# Designing an antibody Fv against the RelE toxin

A methionine sits in a loop of the target, its flexible, oily side chain flanked by an aspartate and a glycine. The target is RelE from Nocardiopsaceae, the mRNA-degrading endonuclease of a RelBE toxin-antitoxin system.

Target sequence: MTIRSVLWTPEAQAVAQKLPRNLRKQVRESLAALATGPIPPDNASPDMGVPDAYHVITSERTMIVGVYENEVRVWVIRVNT

Starting antibody Fv: VH: EVQLVQSGAEVKKPGASVKVSCKASGYTFTKYNIYWVRQAPGQGLEWIGEIYPKYGVANFNEKFKSRATLTVDTSTSTAYLELSSLRSEDTAVYYCARLGSVNYWGQGTLVTVSS VL: DIQMTQSPSSLSASVGDRVTITCKASQNVRRFLAWFQQKPGKAPKGLIYSATSLQSGVPSRFSGSGSGTDFTLTISSLQPEDFATYYCQQSLDFPYTFGQGTKVEIK

Modelled complex:
């Protein structure tokens, strides 16, 4: 089983640090699943212009992540309104 | 082969609503987002929003969020854009698209808003 | 909003010329940048995705370069069928935004 490292852009990390507790937990759980899961990931939509990027969406927030052999890169997190 | 087929042209009066359909075929509808763009006559392209068919979750250009609704019917592989409170500046060709490393566009739907 | 600024707004060139169109983003968009071609009365056609990757079925005379904020679309040897308007578009952050377009006319 390959466990991927999680890398953050400074912008995405800043947003994540300010999230309410329930959303931080949700984000952590999503990233854990991405770190151990298949490529292409389950329950994610491919980005329209970057083939190795994916949208991981709930009713409350959107993440744009890259999923690679050895790492997950968090490009964007935003709270849905 | 992948196809996106849109509903026909519409003529509307100011204050009305319009609902444009986009029927997808040739791929797993729930796997890819549907992207909505418009183009006013002689103007550039403007993103309206996108919808994730698997979850029915939409993201919008804030300019349209109060007036636009994006929905899907997964049983018919059809996406819908509804735009309410129409104004003359909403006159445009409306496109749906499935974008990625290979792009598929609907043929466009002209919506004309005039009194 | 991330603003996308194209240069030039229009150009005229001869068949066989090398054509370069630039696109500048107001913020770092990484490689979330696409190029589209649009002919009058037609839907846009994708040319380049992920800033540099050629879409399937697009002739090899088209190429994209750049990352971050400065991007270029190049047509190495302009052909008569390349008369069109070209748009860049960022897809990193909402709202997704297009450049204002570059109209390429054949002399």
């Amino acid at each position: 089983m390959t466990i991927r490292s999680v890398l953050w852009t400074p912008e995405a990390q800043a947003v994540a640090q300010k999230l309410p507790r329930n959303l931080r937990k949700q984000v952590r759980e999503s990233l854990a699943a991405l770190a151990t899961g298949p490529i292409p990931p389950d329950n994610a939509s491919p980005d329209m212009g970057v083939p190795d990027a994916y949208h991981v969406i709930t009713s409350e927030r959107t993440m744009i992540v890259g999923v690679y052999e050895n790492e997950v890169r968090v490009w964007v997190i935003r709270v849905n309104t | 082969e992948v196809q996106l087929v849109q509903s026909g042209a519409e003529v509307k009066k100011p204050g009305a609503s319009v609902k444009v359909s986009c029927k997808a075929s040739g791929y797993t509808f729930t796997k890819y987002n549907i992207y909505w763009v418009r183009q006013a006559p002689g103007q550039g392209l403007e993103w309206i929003g996108e919808i994730y068919p698997k979850y029915g979750v939409a993201n919008f250009n804030e300019k349209f969020k109060s007036r636009a609704t994006l929905t899907v019917d997964t049983s018919t592989s059809t996406a819908y854009l509804e735009l309410s409170s129409l104004r003359s500046e909403d006159t445009a060709v409306y496109y749906c698209a499935r974008l990625g490393s290979v792009n598929y566009w609907g043929q466009g739907t002209l919506v004309t808003v005039s009194s | 909003d991330i603003q996308m600024t194209q240069s030039p707004s229009s150009l005229s060139a001869s068949v066989g010329d090398r054509v370069t169109i630039t696109c500048k983003a107001s913020q770092n968009v990484r490689r979330f940048l696409a190029w589209f071609q649009q002919k009058p009365g037609k839907a846009p056609k994708g040319l380049i995705y992920s800033a540099t990757s050629l879409q399937s079925g697009v002739p090899s005379r088209f190429s994209g370069s750049g990352s971050g904020t400065d991007f270029t679309l190049t047509i190495s040897s302009l052909q008569p069928e390349d008369f069109a308007t070209y748009y860049c578009q960022q897809s990193l952050d909402f709202p997704y935004t297009f450049g204002q377009g570059t109209k390429v006319e054949i002399k």

Every structure and binding outcome here comes from computation, not measurement. Numbering runs sequentially along each chain. Binder residues are marked heavy or light, and all others belong to the target. Each trial modifies the current lead, the best design so far.

## Trial 1: heavy G100Q; light R30L, F32L, S91G

Q: The starting design has no reliable placement on the target, so its contacts are unknown. Do heavy G100Q and light R30L, F32L and S91G strengthen predicted binding?

A: No, predicted binding weakens. The variant cannot be placed reliably either, so contacts offer no explanation. The starting design remains the current lead.

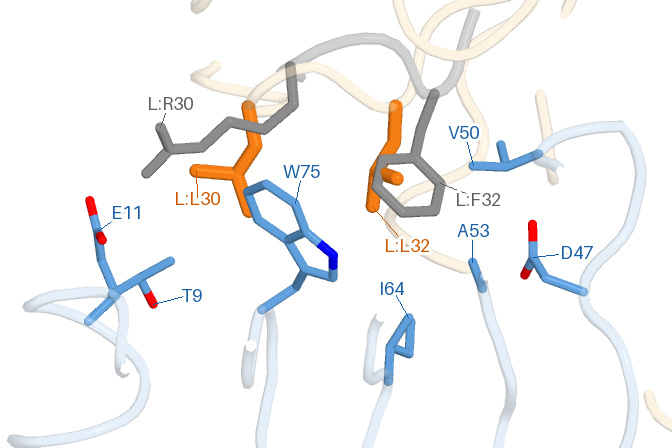
Light F32L and R30L near target T9, D47, V50 and W75, with old side chains gray, new ones orange and target residues blue. Each close-up shows one of several predicted models, with close polar atoms joined by dashes; some don't hold up in repeat predictions, and the text doesn't count them.

## Trial 2: heavy S101N

Q: Heavy S101 lies in CDR-H3, its contacts unknown. What is the expected effect of heavy S101N, which trades a hydroxyl for a larger amide?

A: It is expected to diminish binding and is dropped. There is still no dependable structure to show why.

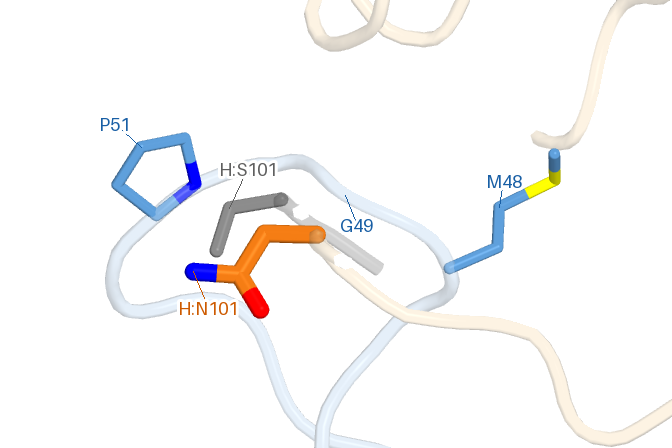
Heavy S101N with target M48, G49 and P51.

## Trial 3: heavy Y52K; light S91N, Y96H

Q: Heavy Y52K in CDR-H2 and light S91N and Y96H in CDR-L3 replace residues with no established partners. How would you characterise the predicted outcome?

A: Impaired binding is predicted. Losing two tyrosines may remove useful aromatic surface, but the docking remains too uncertain to tell.

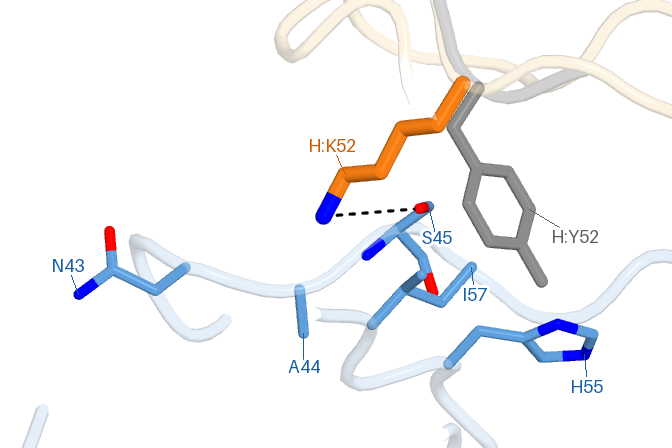
Heavy Y52K with target N43, A44, S45, H55 and I57.

## Trial 4: heavy Y55L, S101P

Q: Heavy Y55 in CDR-H2 and heavy S101 also lack known partners. True or false: heavy Y55L with S101P would boost predicted affinity?

A: True, predicted affinity rises, and this becomes the current lead. The Fv now has a credible placement, with heavy L55 grazing target I57 and heavy P101 grazing M48. Such faint contacts explain little. Proline may stiffen CDR-H3 into a useful shape, though neither change is tested alone.

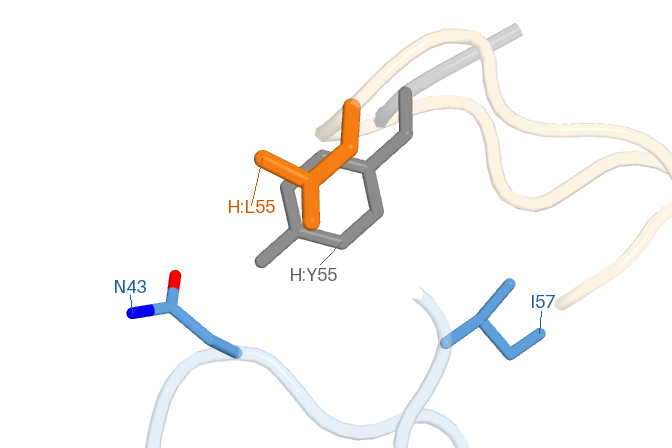
Heavy Y55L with target N43 and I57.

## Trial 5: light F94Y

Q: Light F94 in CDR-L3 rests against target R78. What is the predicted consequence of light F94Y for binding?

A: Improvement. Tyrosine keeps the packing and adds a hydrogen bond to R78, and the light L92 backbone gains another. The hydroxyl probably suits arginine's polar tip while the ring still supports the side chain. The change is kept.

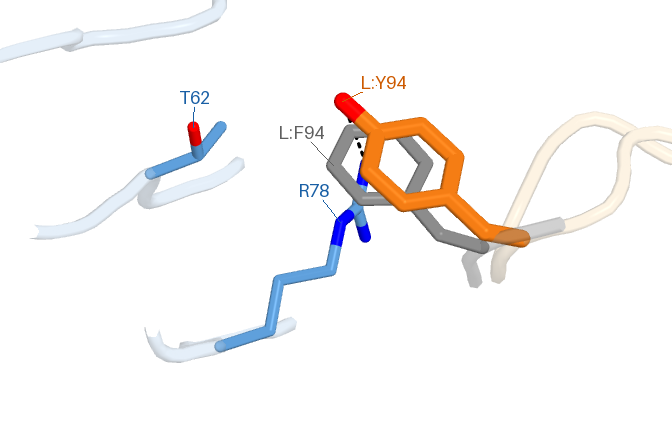
Light F94Y with target T62 and R78.

## Trial 6: heavy E50D; light R31P, S50G, D93N

Q: Heavy E50 brushes target H55. Light R31 and S50 lie against target V50, light R31 also hydrogen-bonds to Y68, and light D93 forms a salt bridge with R78. Do heavy E50D and light R31P, S50G and D93N strengthen predicted binding?

A: Yes, stronger binding is predicted, and all four carry forward. Light P31 packs against V50 and W75, and light G50 makes a backbone-to-backbone hydrogen bond with G49. Heavy D50 and light N93 have no lasting contacts, while heavy N33 settles against S45 and heavy L55 against I57. A closer fit may outweigh the lost salt bridge.

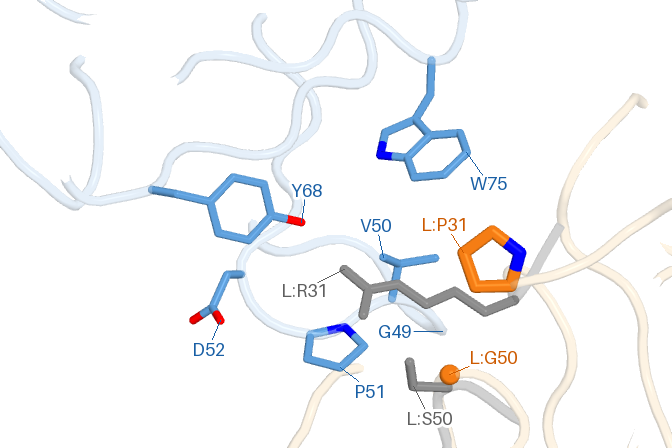
Light R31P and S50G with target G49, V50, Y68 and W75.

## Trial 7: heavy Y32T; light P31Y, Y96D

Q: Heavy Y32 contacts target P46, and light P31 contacts V50 and W75. Light Y96 packs against M48 and hydrogen-bonds to R78. What should we expect from heavy Y32T with light P31Y and Y96D?

A: Binding is expected to diminish greatly. Heavy T32 and light Y31 keep their partners, but light D96 only skims M48 and loses the R78 bond. Putting a charge beside methionine in place of a ring is a likely cost, which a new salt bridge from light R30 to E11 does not offset.

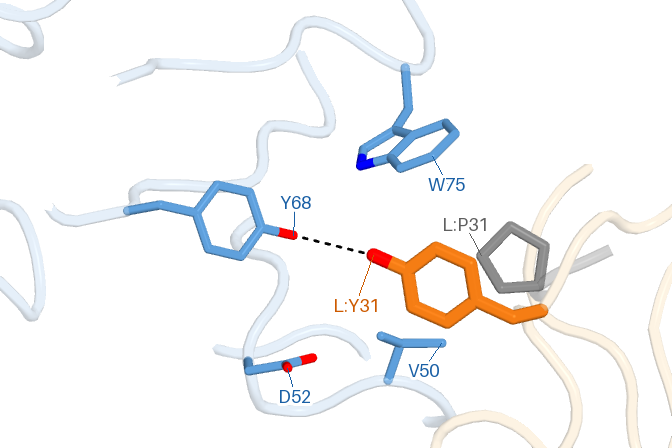
Light P31Y with target V50, D52, Y68 and W75.

## Trial 8: heavy I34M, L99A

Q: Heavy I34 has no stable target contact, while heavy L99 in CDR-H3 leans on M48. How would you characterise binding with heavy I34M and L99A?

A: Predicted binding is essentially unchanged, so the current lead stays. Heavy M34 remains out of contact, and heavy A99 skims target S45 through M48. Heavy G100 gains a backbone hydrogen bond with D47, perhaps balancing the M48 packing lost at heavy 99 and light S91.

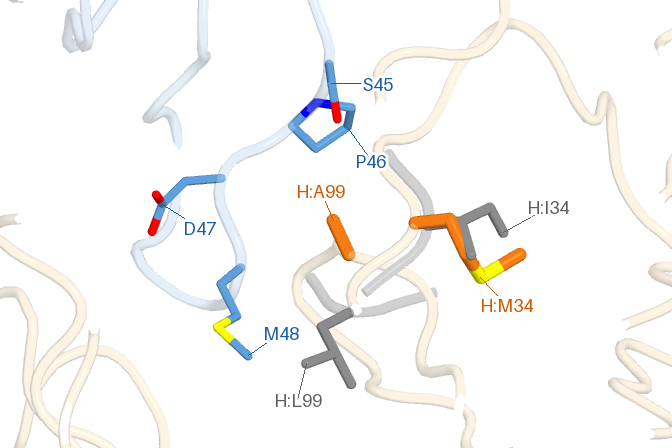
Heavy L99A and I34M with target S45, P46, D47 and M48.

## Trial 9: heavy L99A, V102L; light R30H

Q: Heavy L99 leans on target M48, while heavy V102 and light R30 have no steady partners. True or false: heavy L99A and V102L with light R30H would boost predicted affinity?

A: True, predicted affinity goes up, and all three are kept. Heavy L102 packs against M48, and their backbones hydrogen-bond. Heavy A99 again makes only faint contacts as heavy G100 bonds to D47, and light H30 brushes W75. Light G50 loses its G49 bond, and light Y49 leaves P51. Since heavy L99A brings no net gain in trial 8, the new leucine plausibly makes the difference, though it is not isolated.

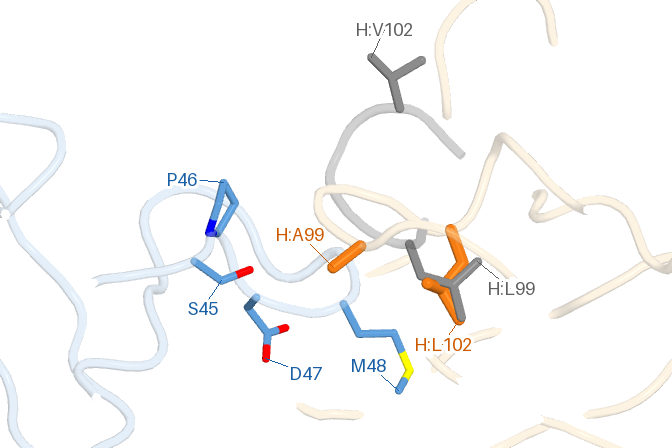
Heavy L99A and V102L with target S45, P46, D47 and M48.

## Trial 10: heavy Y52Q, L55W; light Y49N, Q89I

Q: Heavy Y52 covers target N43, A44, S45 and I57 and hydrogen-bonds to the A44 backbone. Heavy L55 contacts I57, framework residue light Y49 contacts G49, and light Q89 grazes M48. What do heavy Y52Q and L55W with light Y49N and Q89I do to predicted binding?

A: Decline, and a large one. Heavy Q52 bonds to S45 and keeps I57 but leaves N43 and A44. Heavy W55 meets I57, light N49 meets G49 and P51, and light I89 meets M48. Heavy N33 and L102 lose their backbone bonds to the target, which, with the missing heavy Y52 ring, probably outweighs the gains.

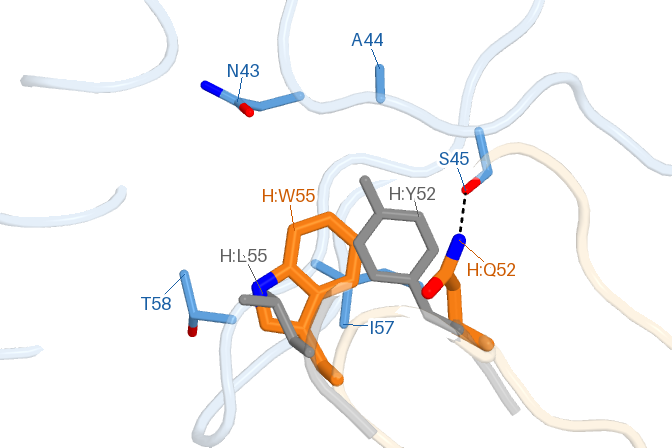
Heavy Y52Q and L55W with target N43, A44, S45 and I57.

## Trial 11: heavy Y52F, G100M; light H30A

Q: Heavy Y52 and G100 hydrogen-bond to the backbones of target A44 and D47 respectively, and light H30 brushes W75. Do heavy Y52F and G100M with light H30A give stronger predicted binding than the current lead?

A: No, predicted binding weakens. Heavy F52 retains most packing but loses N43 and the A44 bond. Heavy M100 trades the D47 bond for contact with P46, G49 and P51, while light A30 still brushes W75. Added nonpolar contact seems a poor substitute for these hydrogen bonds.

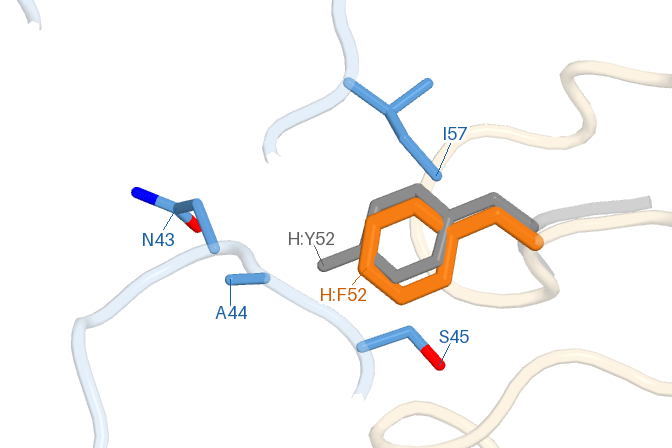
Heavy Y52F with target N43, A44, S45 and I57.

## Trial 12: light P31R

Q: Light P31 in CDR-L1 sits against target V50 and W75. What is the expected effect of light P31R, which restores the starting residue?

A: It is expected to diminish binding. Arginine forms a salt bridge with D52 and a hydrogen bond to Y68 but abandons V50 and W75, and heavy L55 slips off I57. This single change suggests that proline's packing, or its rigidity, is worth more here than polar bonds that compete with water.

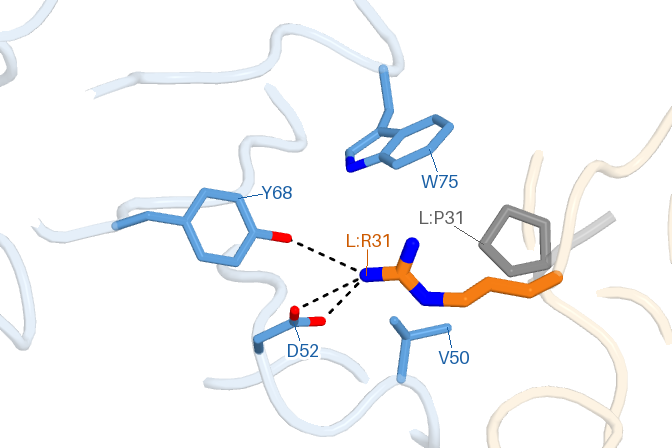
Light P31R with target V50, D52, Y68 and W75.

## Trial 13: light Q89F

Q: Light Q89 in CDR-L3 only just reaches target M48. How would you characterise binding with light Q89F?

A: Modelled binding is impaired. The ring packs against M48, but light S91 and Y96 lose their hold on that methionine, and heavy L102 loses its backbone bond to it. Contacts with target G49 and P51 return, yet the bulky ring appears to displace better partners.

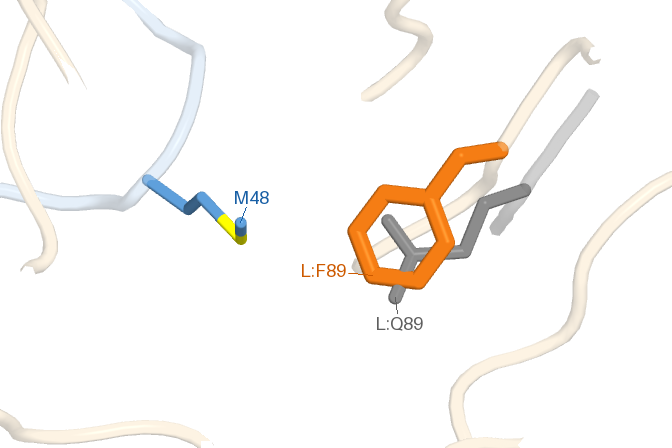
Light Q89F with target M48.

## Trial 14: heavy Y52H; light S53G, Y94L

Q: Heavy Y52 spans target N43 to S45 and I57, light S53 grazes P51, and light Y94 packs against and bonds to R78. True or false: heavy Y52H with light S53G and Y94L would boost predicted affinity?

A: False; predicted affinity falls. Heavy H52 bonds to S45 and keeps I57 but misses N43 and A44, and light G53 has no stable contact. Light L94 still touches R78 but cannot replace the hydroxyl, and light Y96 loses its R78 bond too. Both patches probably contribute.

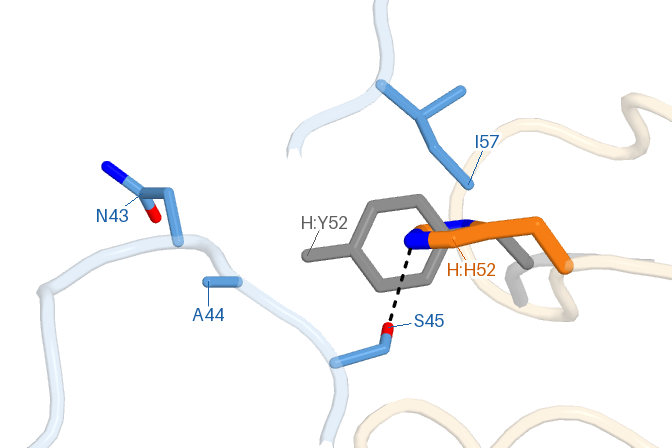
Heavy Y52H with target N43, A44, S45 and I57.

## Trial 15: heavy Y32I, N33D; light F32E, Y94L

Q: Heavy Y32 contacts target P46, heavy N33 holds S45, and light Y94 holds R78. Light F32 nestles among D47, V50, I64 and W75. Which word describes predicted binding after heavy Y32I and N33D with light F32E and Y94L?

A: Decline, by a wide margin. The heavy changes preserve their contacts. Light E32 retains only the V50 packing and puts a negative charge near D47, so repulsion and lost aromatic packing are likely costs. Both tyrosine bonds to R78 also disappear, as does the heavy L102 bond to M48.

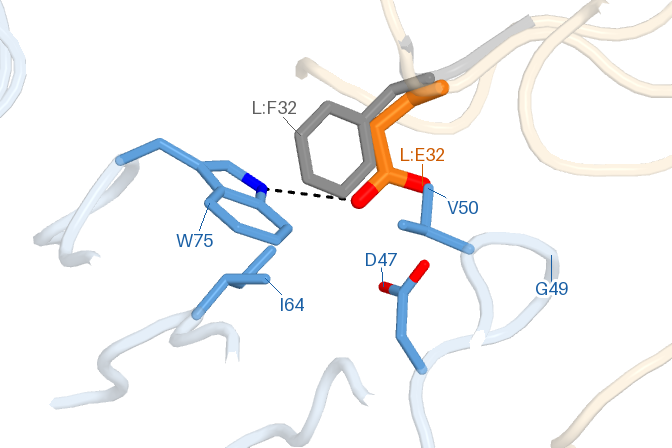
Light F32E with target D47, V50, I64 and W75.

## Trial 16: heavy Y52R; light F32L, Y94F

Q: Heavy Y52 covers the patch around target A44, light F32 the patch around I64, and light Y94 bonds to R78. Do heavy Y52R and light F32L and Y94F strengthen predicted binding?

A: No, predicted binding weakens sharply, and the Fv can no longer be placed reliably. New contacts are unknown, but disturbing three aromatic anchors together may leave too little to hold it.

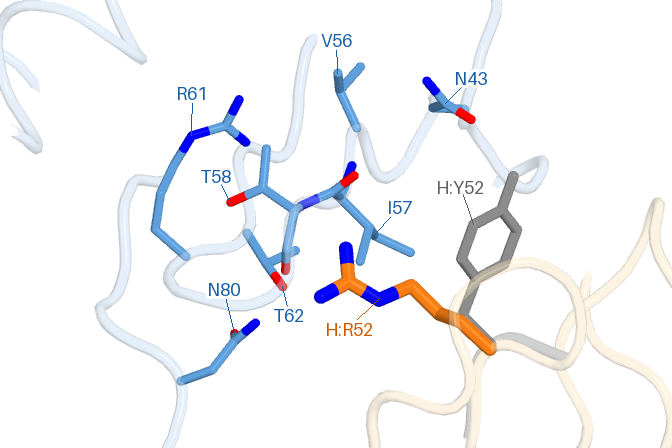
Heavy Y52R, laid onto the current lead's pose, with target N43, I57, T58 and R61.

## Trial 17: heavy V57I, P101F

Q: Heavy V57 rests on target I57, and heavy P101 skims D47, M48 and G49. What is the expected effect of heavy V57I with P101F?

A: They are expected to diminish binding. Heavy I57 extends its reach to target T58 and S59, but heavy F101 merely grazes M48. Heavy L55 leaves target I57, and M48 loses its heavy L102 bond and light S91 packing. Removing proline may loosen CDR-H3, although either change could be responsible.

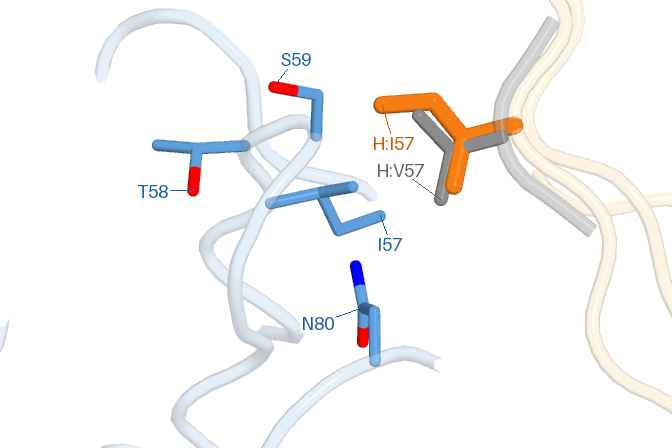
Heavy V57I with target I57, T58, S59 and N80.

## What this target wants from a binder

The best design comes from trial 9. It carries heavy E50D, Y55L, L99A, S101P and V102L, and light R30H, R31P, S50G, D93N and F94Y. Its predicted binding is far better than the start's, with a confidently modelled interface.

Final design: VH: EVQLVQSGAEVKKPGASVKVSCKASGYTFTKYNIYWVRQAPGQGLEWIGDIYPKLGVANFNEKFKSRATLTVDTSTSTAYLELSSLRSEDTAVYYCARAGPLNYWGQGTLVTVSS VL: DIQMTQSPSSLSASVGDRVTITCKASQNVHPFLAWFQQKPGKAPKGLIYGATSLQSGVPSRFSGSGSGTDFTLTISSLQPEDFATYYCQQSLNYPYTFGQGTKVEIK

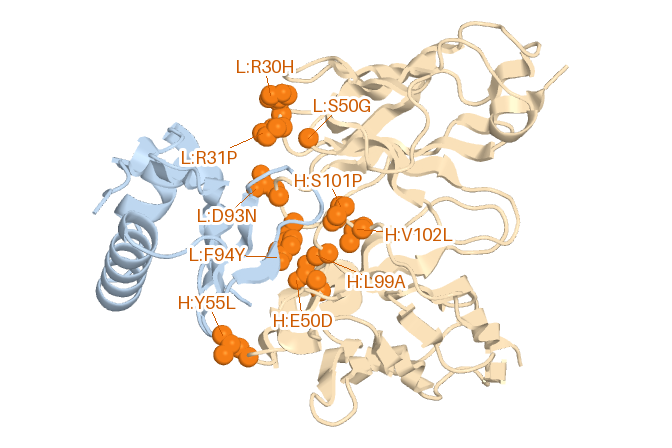
The whole final complex, with the target pale blue, the binder pale orange and side chains that differ from the start as orange spheres.

The predictions favor surrounding target M48 with heavy Y35 and L102 and light S91 and Y96, while the backbones of heavy G100 and L102 bond to the target loop. Proline at heavy 101 may support that geometry.

Nearby, they favor tyrosines that both pack and hydrogen-bond: heavy Y52 at target A44, and light Y94 and Y96 at target R78. Nonpolar light P31 and F32 suit the patch around target V50 and W75. Heavy N33 holds target S45, and aliphatic heavy L55 and V57 cover target I57. Of these choices, only light Y94 and P31 are supported by single changes.

The predictions argue against a bulky ring at light 89 and arginine at light 31. On the weaker evidence of combined changes, they also disfavor acids at light 32 or 96 and replacing heavy Y52. Before valuing a new contact, check which existing packing and hydrogen bonds it displaces.